User: The target is the ZAD domain-containing protein from Leptidea sinapis.

Target sequence: MNEGLNHKCRACLALDKEMISFDEKVILIFNDLTNLEVKSNDGLPQHVCKSCWDIIELFIQFRERCMSVNWSLRNNLKNLENIFLASGVNSKN

Starting minibinder: DSRLEQRMLIRAIQSAFRKKVEREGSEEVRREQEEFSERLVRAYAEGDDEAFERVFDEAFRRL

Predicted complex (target, then binder):
């Protein structure tokens, strides 16, 4: 395999940075985010730089916040619909 | 923090098994997806980090 690639960040190709090695958990998280299906034996870089990993963590936290807010909004809408149906007030289309 | 990591891992495991089910079309893999997901969520909800790690390692080996 190309040794020059092995020293680069999997996400941005940077060199000479603090790296987070791909272990089982990192690979699964990275693949969930990127849909790249990274494997430990694919002959490509097996780490990401700290900067890119921080971005990944931040994006995942943001995604969780959005999902939580969306659930809350949908639940509130469902509750309002139930109130309208129970009260006999029915909004048309 | 470790609670966030566990939630990220639950989602990641669910995603990985979903892709495996799509590739293989196997009822066995679909059943494994459901079982591992339930066990991870239970360990997380109970705050049992040791159980979480055991179930995670088992699920990863099955991927």
């Amino acid at each position: 395999m190309n040794e020059g690639l092995n020293h680069k960040c999997r996400a941005c190709l940077a060199l000479d940075k603090e790296m987070i090695s791909f272990d089982e958990k990192v690979i699964l998280i990275f693949n969930d985010l990127t849909n790249l299906e990274v494997k430990s034996n694919d002959g490509l870089p097996q780490h990401v730089c700290k900067s890119c990993w921080d971005i990944i963590e931040l994006f995942i936290q943001f995604r969780e916040r959005c999902m939580s807010v969306n659930w809350s909004l949908r639940n509130n809408l469902k509750n309002l619909e139930n109130i309208f149906l129970a009260s006999g007030v029915n909004s048309k289309n | 923090d470790s609670r966030l990591e566990q939630r990220m891992l639950i989602r990641a495991i669910q995603s990985a098994f979903r892709k495996k089910v799509e590739r293989e079309g196997s009822e066995e893999v679909r059943r494994e997806q459901e079982e591992f997901s339930e066990r991870l969520v239970r360990a997380y909800a109970e705050g049992d980090d040791e159980a979480f790690e055991r179930v995670f390692d088992e699920a990863f080996r099955r991927l």

All structures and effects discussed here are computed predictions for the binding interface, not measurements.

What does M8P+F60Y do to the binder?

Advisor: It is predicted to be beneficial, and this variant becomes the parent. Binder M8 lies against target I29 and I60, whereas P8 meets I60 and E64, and binder L4 moves onto target I29 and W53. Y60 keeps the phenylalanine's contacts with target E24 and L28. A compact proline near the start of the first helix may let the binder's N-terminus settle differently, though neither substitution is tested alone.

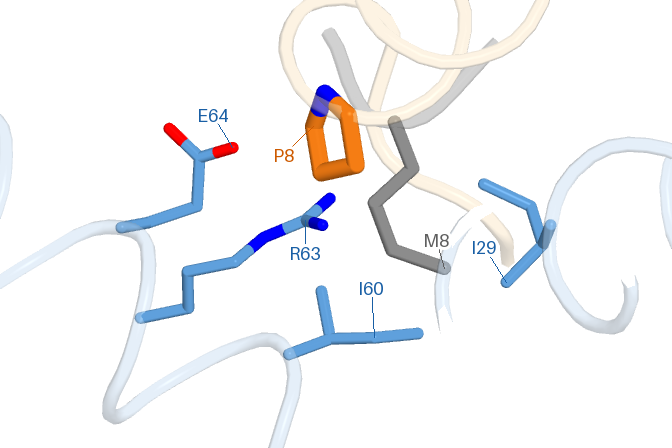
M8P beside target I29, I60, R63 and E64, with the old side chain gray, the new one orange and target residues blue. The close-ups each come from a single predicted structure, whose polar contacts are dashed; the text counts only contacts that most of the models share.

User: What about R3A+L9P?

Advisor: This pair is predicted to be strongly deleterious, so the parent stays. The variant cannot be placed reliably on the target. In the parent, binder R3 only grazes target E57, while L9 rests against target K25 and I29. Proline further into the helix plausibly disrupts the backbone as well as removing that hydrophobic contact.

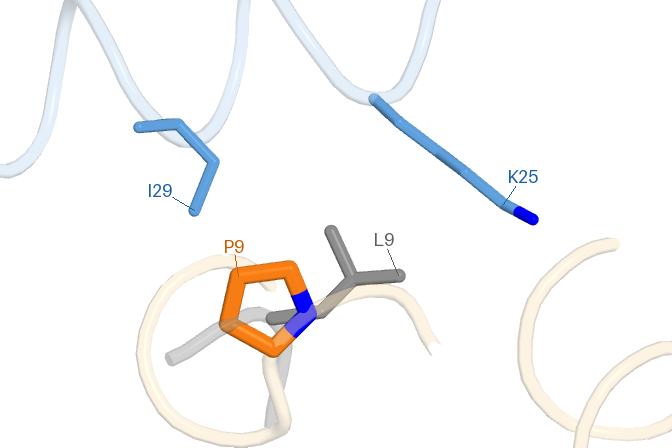
L9P overlaid on the parent's pose, near target K25 and I29.

User: And I13Y+S15R?

Advisor: The prediction is beneficial, making this the new parent. Binder S15 hardly reaches target D32, but the longer, positive R15 forms a salt bridge with it, despite the nearby positive charge of target R63. Y13 makes less contact with target L28 than isoleucine does, so the salt bridge is the likelier source of the gain.

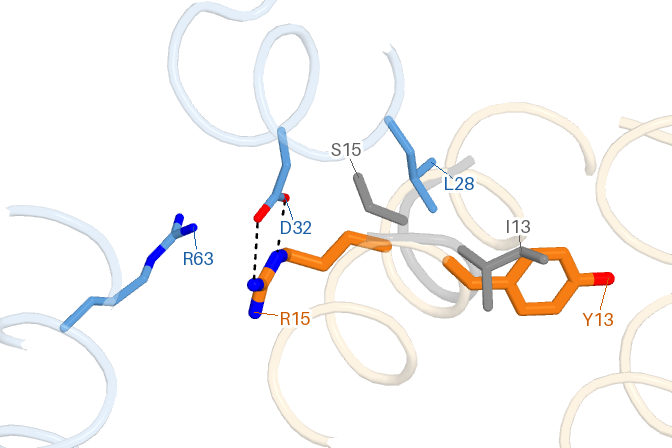
S15R and I13Y with target L28, D32 and R63.

User: How does A12I+R15Q fare?

Advisor: It is predicted to be highly deleterious and is dropped. Binder I12 adds target I29 to the alanine's contacts with L28 and D32, but uncharged Q15 gives up the D32 salt bridge. The binder shifts, losing its K19 hydrogen bond to target N35 and its E53 salt bridge to target K25. Crowding at position 12, the lost charge or both could be responsible.

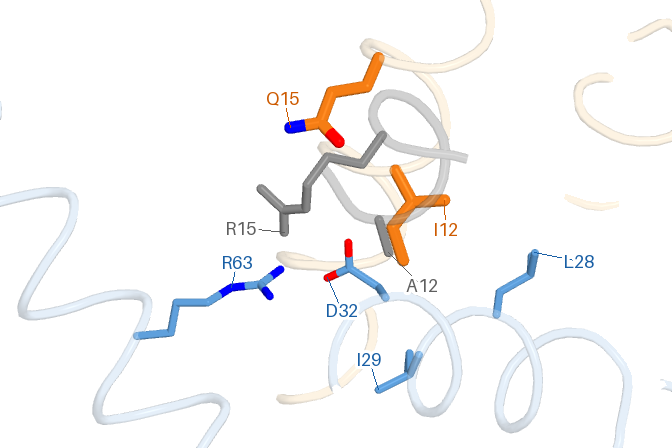
A12I and R15Q with target L28, I29, D32 and R63.

User: What happens with D1E+R11E?

Advisor: The predicted effect is neutral, and the parent is kept. Binder position 1 makes no lasting contact either way. Binder R11 pairs with target E64 and leans on M67, whereas E11 puts a negative charge beside E64. That looks unfavorable, so the unchanged outcome suggests this salt bridge contributes little.

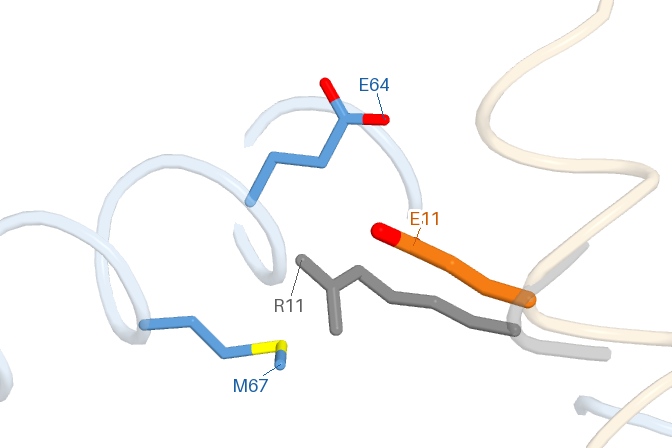
R11E beside target E64 and M67.

User: And D1E+R11Y?

Advisor: This is also predicted to be neutral, leaving the parent in place. Binder E1 just brushes target D23, and Y11 lies against target E64 and M67 without the salt bridge. Position 11 appears to tolerate positive, negative and aromatic side chains.

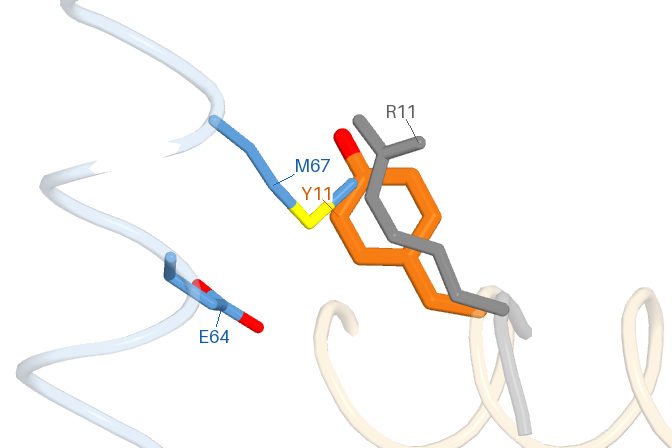
R11Y beside target E64 and M67.

User: What does Y13F+Y60K do?

Advisor: A strongly deleterious effect is predicted, so neither is kept. Binder F13, like the tyrosine, only skims target L28. In the third helix, K60 maintains contact with target E24 and adds a salt bridge to it. The contacts do not explain the decline, although a flexible lysine may replace an aromatic ring poorly.

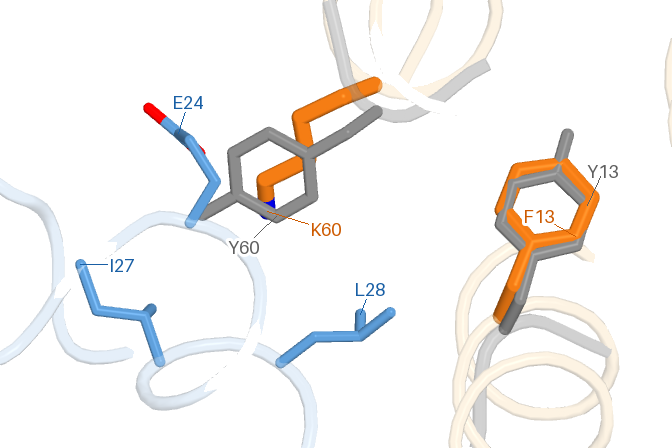
Y60K and Y13F with target E24, I27 and L28.

User: How about P8Y+Y60H?

Advisor: That variant is predicted to be deleterious and is set aside. Binder Y8 retains target I60 and E64, reaches I29 and hydrogen-bonds to D32, while H60 stays against target E24. Binder L4 gains contacts around target Q61, and binder R11 loses target M67. The bulky ring may rearrange its neighbors unfavorably, but the histidine could also contribute.

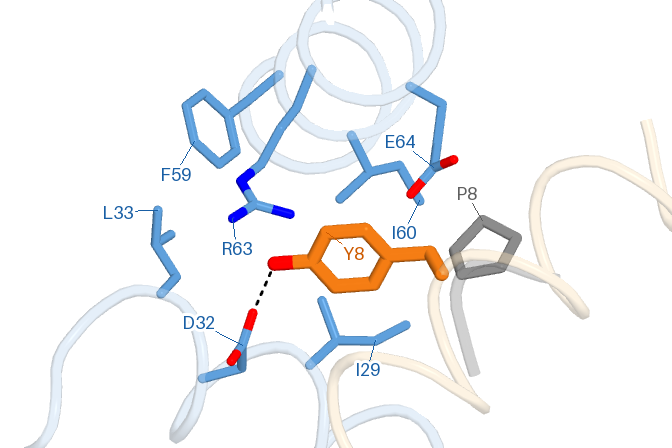
P8Y among target I29, D32, L33, F59, I60, R63 and E64.

User: What is the effect of D1S+L4I?

Advisor: It is predicted to be beneficial, and both pass into the parent. Binder S1, like the aspartate, has no persistent partner. In the N-terminal loop, I4 keeps the leucine's contacts with target K25, I29 and W53 and adds V26. A side chain branched close to the backbone may fit this largely hydrophobic patch better, though the serine's share is unknown.

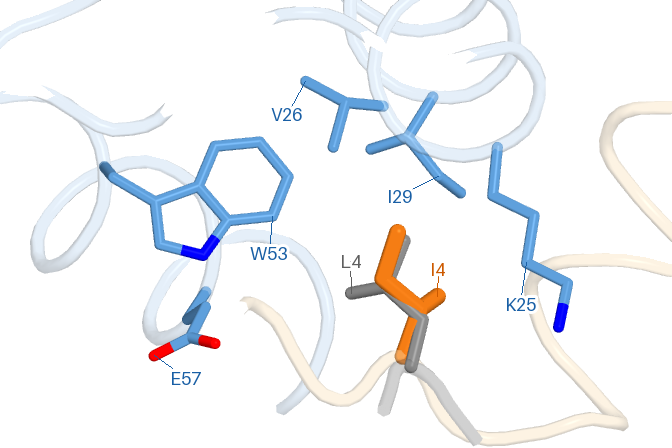
L4I with target K25, V26, I29, W53 and E57.

User: And R15Y+L63M?

Advisor: The pair is predicted to be markedly deleterious, so the parent stands. Binder Y15 rests on target D32 and hydrogen-bonds to N35, but the salt bridge disappears, as does the bond from binder K19 to N35. At the binder's C-terminus, M63 contacts target L28 more fully than leucine does, and binder R23 gains a salt bridge to target E37. These additions apparently cannot replace what R15 and K19 provide.

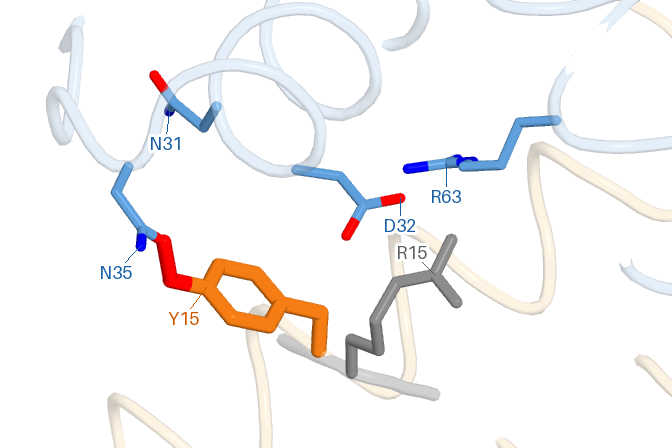
R15Y with target N31, D32, N35 and R63.

User: What about L9I+L63E?

Advisor: This comes out as strongly deleterious in the prediction and is discarded. No dependable bound arrangement emerges. In the parent, binder L9 sits against target K25 and I29, and L63 lightly touches target L28. Isoleucine may suit the helix less well, or glutamate may be unwelcome near a hydrophobic residue; the two cannot be separated.

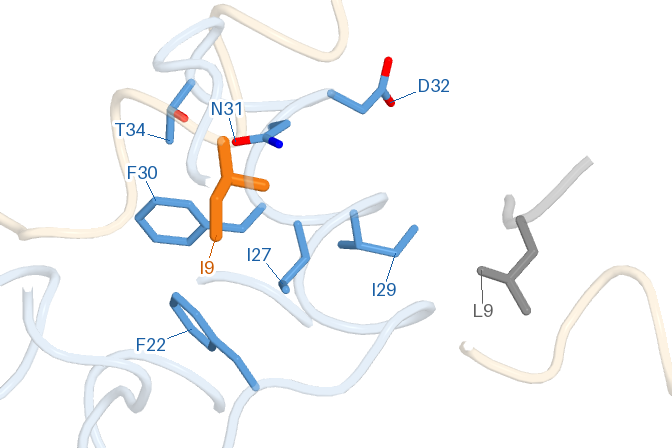
L9I overlaid on the parent's pose, with target F22, I27, I29, F30, N31, D32 and T34.

User: How does I4V+V21A+Q33G do?

Advisor: Together they are predicted to be beneficial and define the next parent. Binder V4 holds the same target residues as isoleucine, K25, V26, I29 and W53, and binder R3 gains contact with target I20. Binder positions 21 and 33, in the first and second helices, have no stable target contact before or after. The smaller valine may let the loop nestle closer, though indirect effects of the other two are possible.

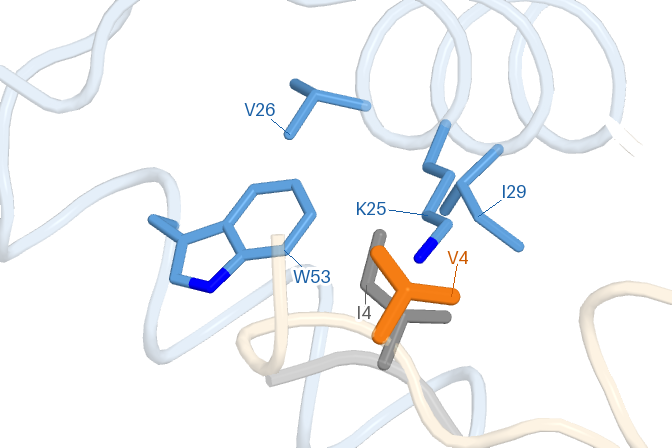
I4V with target K25, V26, I29 and W53.

User: What does S1Q+P8M do?

Advisor: It is predicted to be very deleterious, and the parent is retained. Binder Q1 loses the serine's faint contacts with target D23 and K25. M8 keeps target I60 and trades E64 for I29 and E57. Meanwhile binder V4 leaves target K25 and I29, and binder R3 leaves target I20, suggesting that methionine displaces the loop.

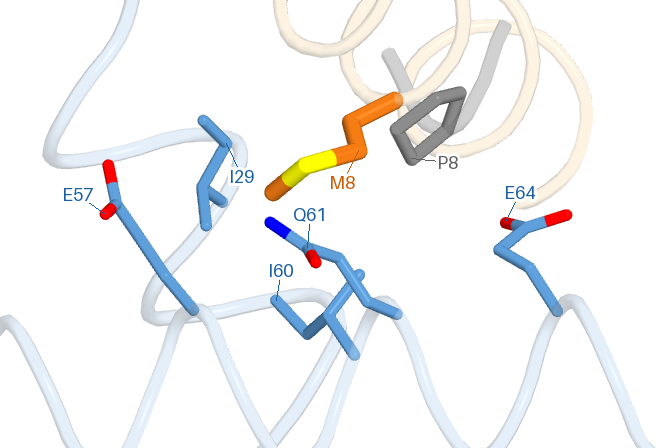
P8M with target I29, E57, I60, Q61 and E64.

User: And R3L+R15M?

Advisor: The predicted result is deleterious, so the parent is unchanged. Binder L3 keeps target I20 but loses the arginine's contact with W53, and M15 scarcely reaches target D32. Binder R11 switches its salt bridge from target E64 to D32, which seems insufficient compensation.

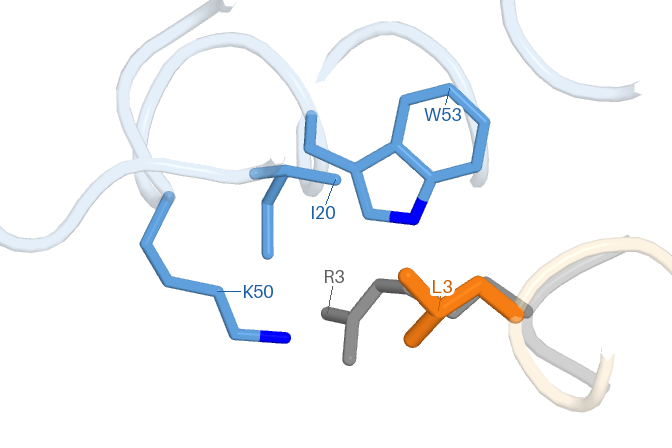
R3L with target I20, K50 and W53.

User: What about S1W+F56Q?

Advisor: Predictions mark it as strongly deleterious, and it is not carried forward. Binder W1 finds no stable partner. In the third helix, binder F56 spans target E24, K25 and L28, whereas Q56 retains only K25. The polar amide probably cannot cover that surface as the ring does.

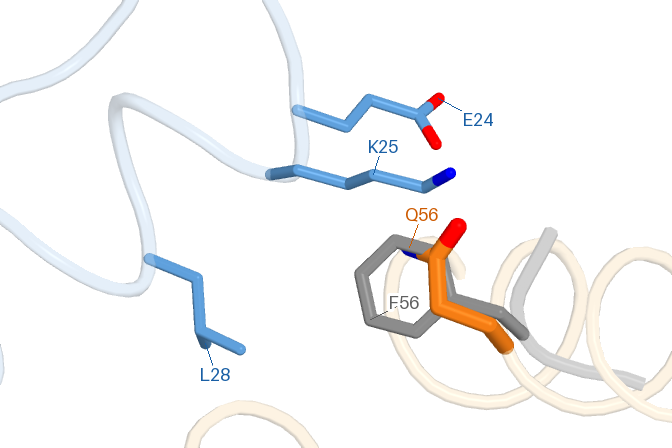
F56Q with target E24, K25 and L28.

User: How does R3Q+K19R+E53L fare?

Advisor: This combination is predicted to be highly deleterious, so the parent remains. Binder Q3 leaves target I20 and W53 and merely grazes E57. R19 loses the lysine's hydrogen bond to target N35, and uncharged L53 cannot form the glutamate's salt bridge to target K25. Each loss could matter, and none can be singled out.

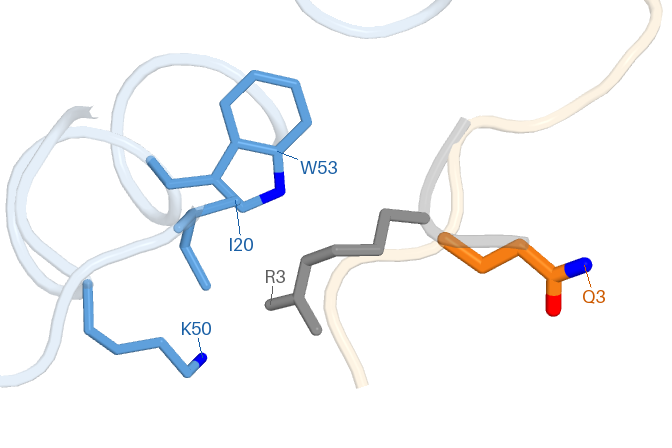
R3Q with target I20, K50 and W53.

User: And V4L+P8M?

Advisor: A large deleterious effect is predicted, and the parent is kept. Binder L4 abandons the valine's patch around target W53 for Q61, M8 again takes up target I29 and E57, and binder R3 loses target I20. Leucine occupies that patch in earlier parents containing P8, so methionine may be what pushes it out.

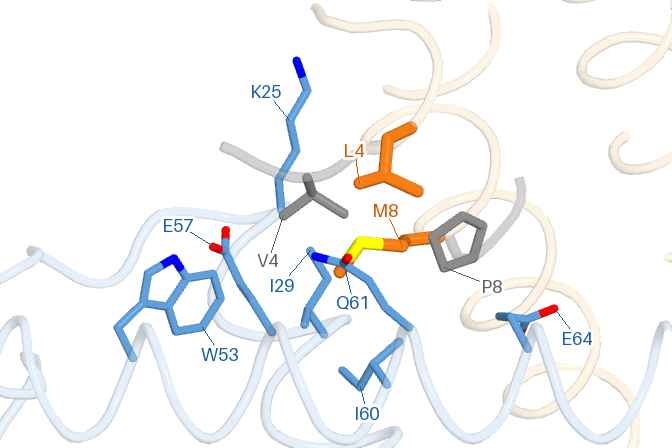
P8M and V4L with target K25, I29, W53, E57, I60, Q61 and E64.

User: What does S1E+P8L+Y60F do?

Advisor: It is predicted to be strongly deleterious and is not adopted. Binder E1 has no lasting contact, L8 meets target I60 and E64 as proline does, and F60 adds target I27 and L28 to E24. Yet binder R3 loses target I20, and binder V4 loses target K25 and I29. Proline may therefore matter more for positioning the loop than for its own contacts.

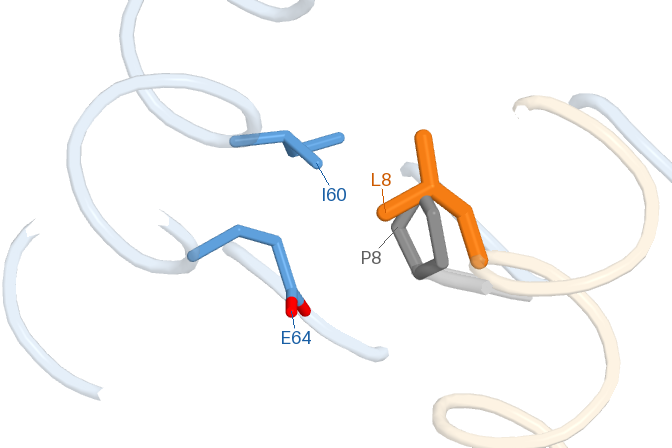
P8L beside target I60 and E64.

User: Which design is best overall?

Advisor: It is the current parent, predicted to be far better than the start, with a confidently modelled interface. Relative to the start it carries D1S+L4V+M8P+I13Y+S15R+V21A+Q33G+F60Y.

Final sequence: SSRVEQRPLIRAYQRAFRKKAEREGSEEVRREGEEFSERLVRAYAEGDDEAFERVFDEAYRRL

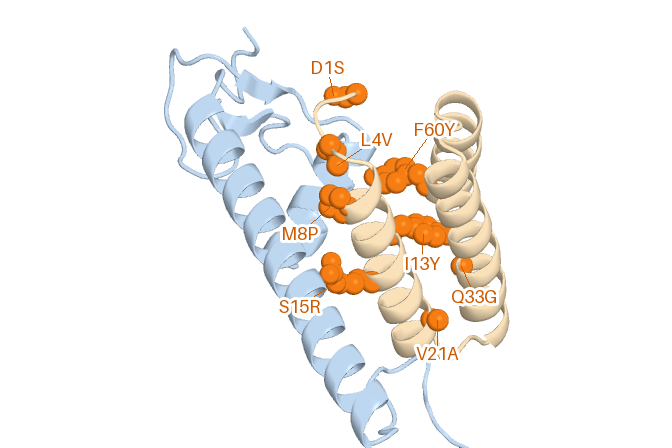
The final complex, with the target pale blue, the binder pale orange and side chains that differ from the start as orange spheres.

User: What does this target want from a binder?

Advisor: The predictions favor a small, branched hydrophobic residue at binder position 4 against target K25, V26, I29 and W53, with binder R3 lying on target I20 and W53. They favor proline at position 8 by target I60 and E64, leucine at 9 against target K25 and I29, and alanine at 12 by target L28 and D32.

Among polar contacts, they favor binder R15 paired with target D32, binder K19 bonded to target N35, and binder E53 paired with target K25. The binder's third helix does best with aromatic residues, F56 across target E24, K25 and L28, and Y60 on target E24. Binder position 11 is tolerant.

The predictions disfavor larger side chains at binder position 8, proline or isoleucine at 9, uncharged replacements for R15, and glutamine at 56 or lysine or histidine at 60. These preferences are inferred from combined substitutions, and extra contacts alone do not reliably bring a predicted gain.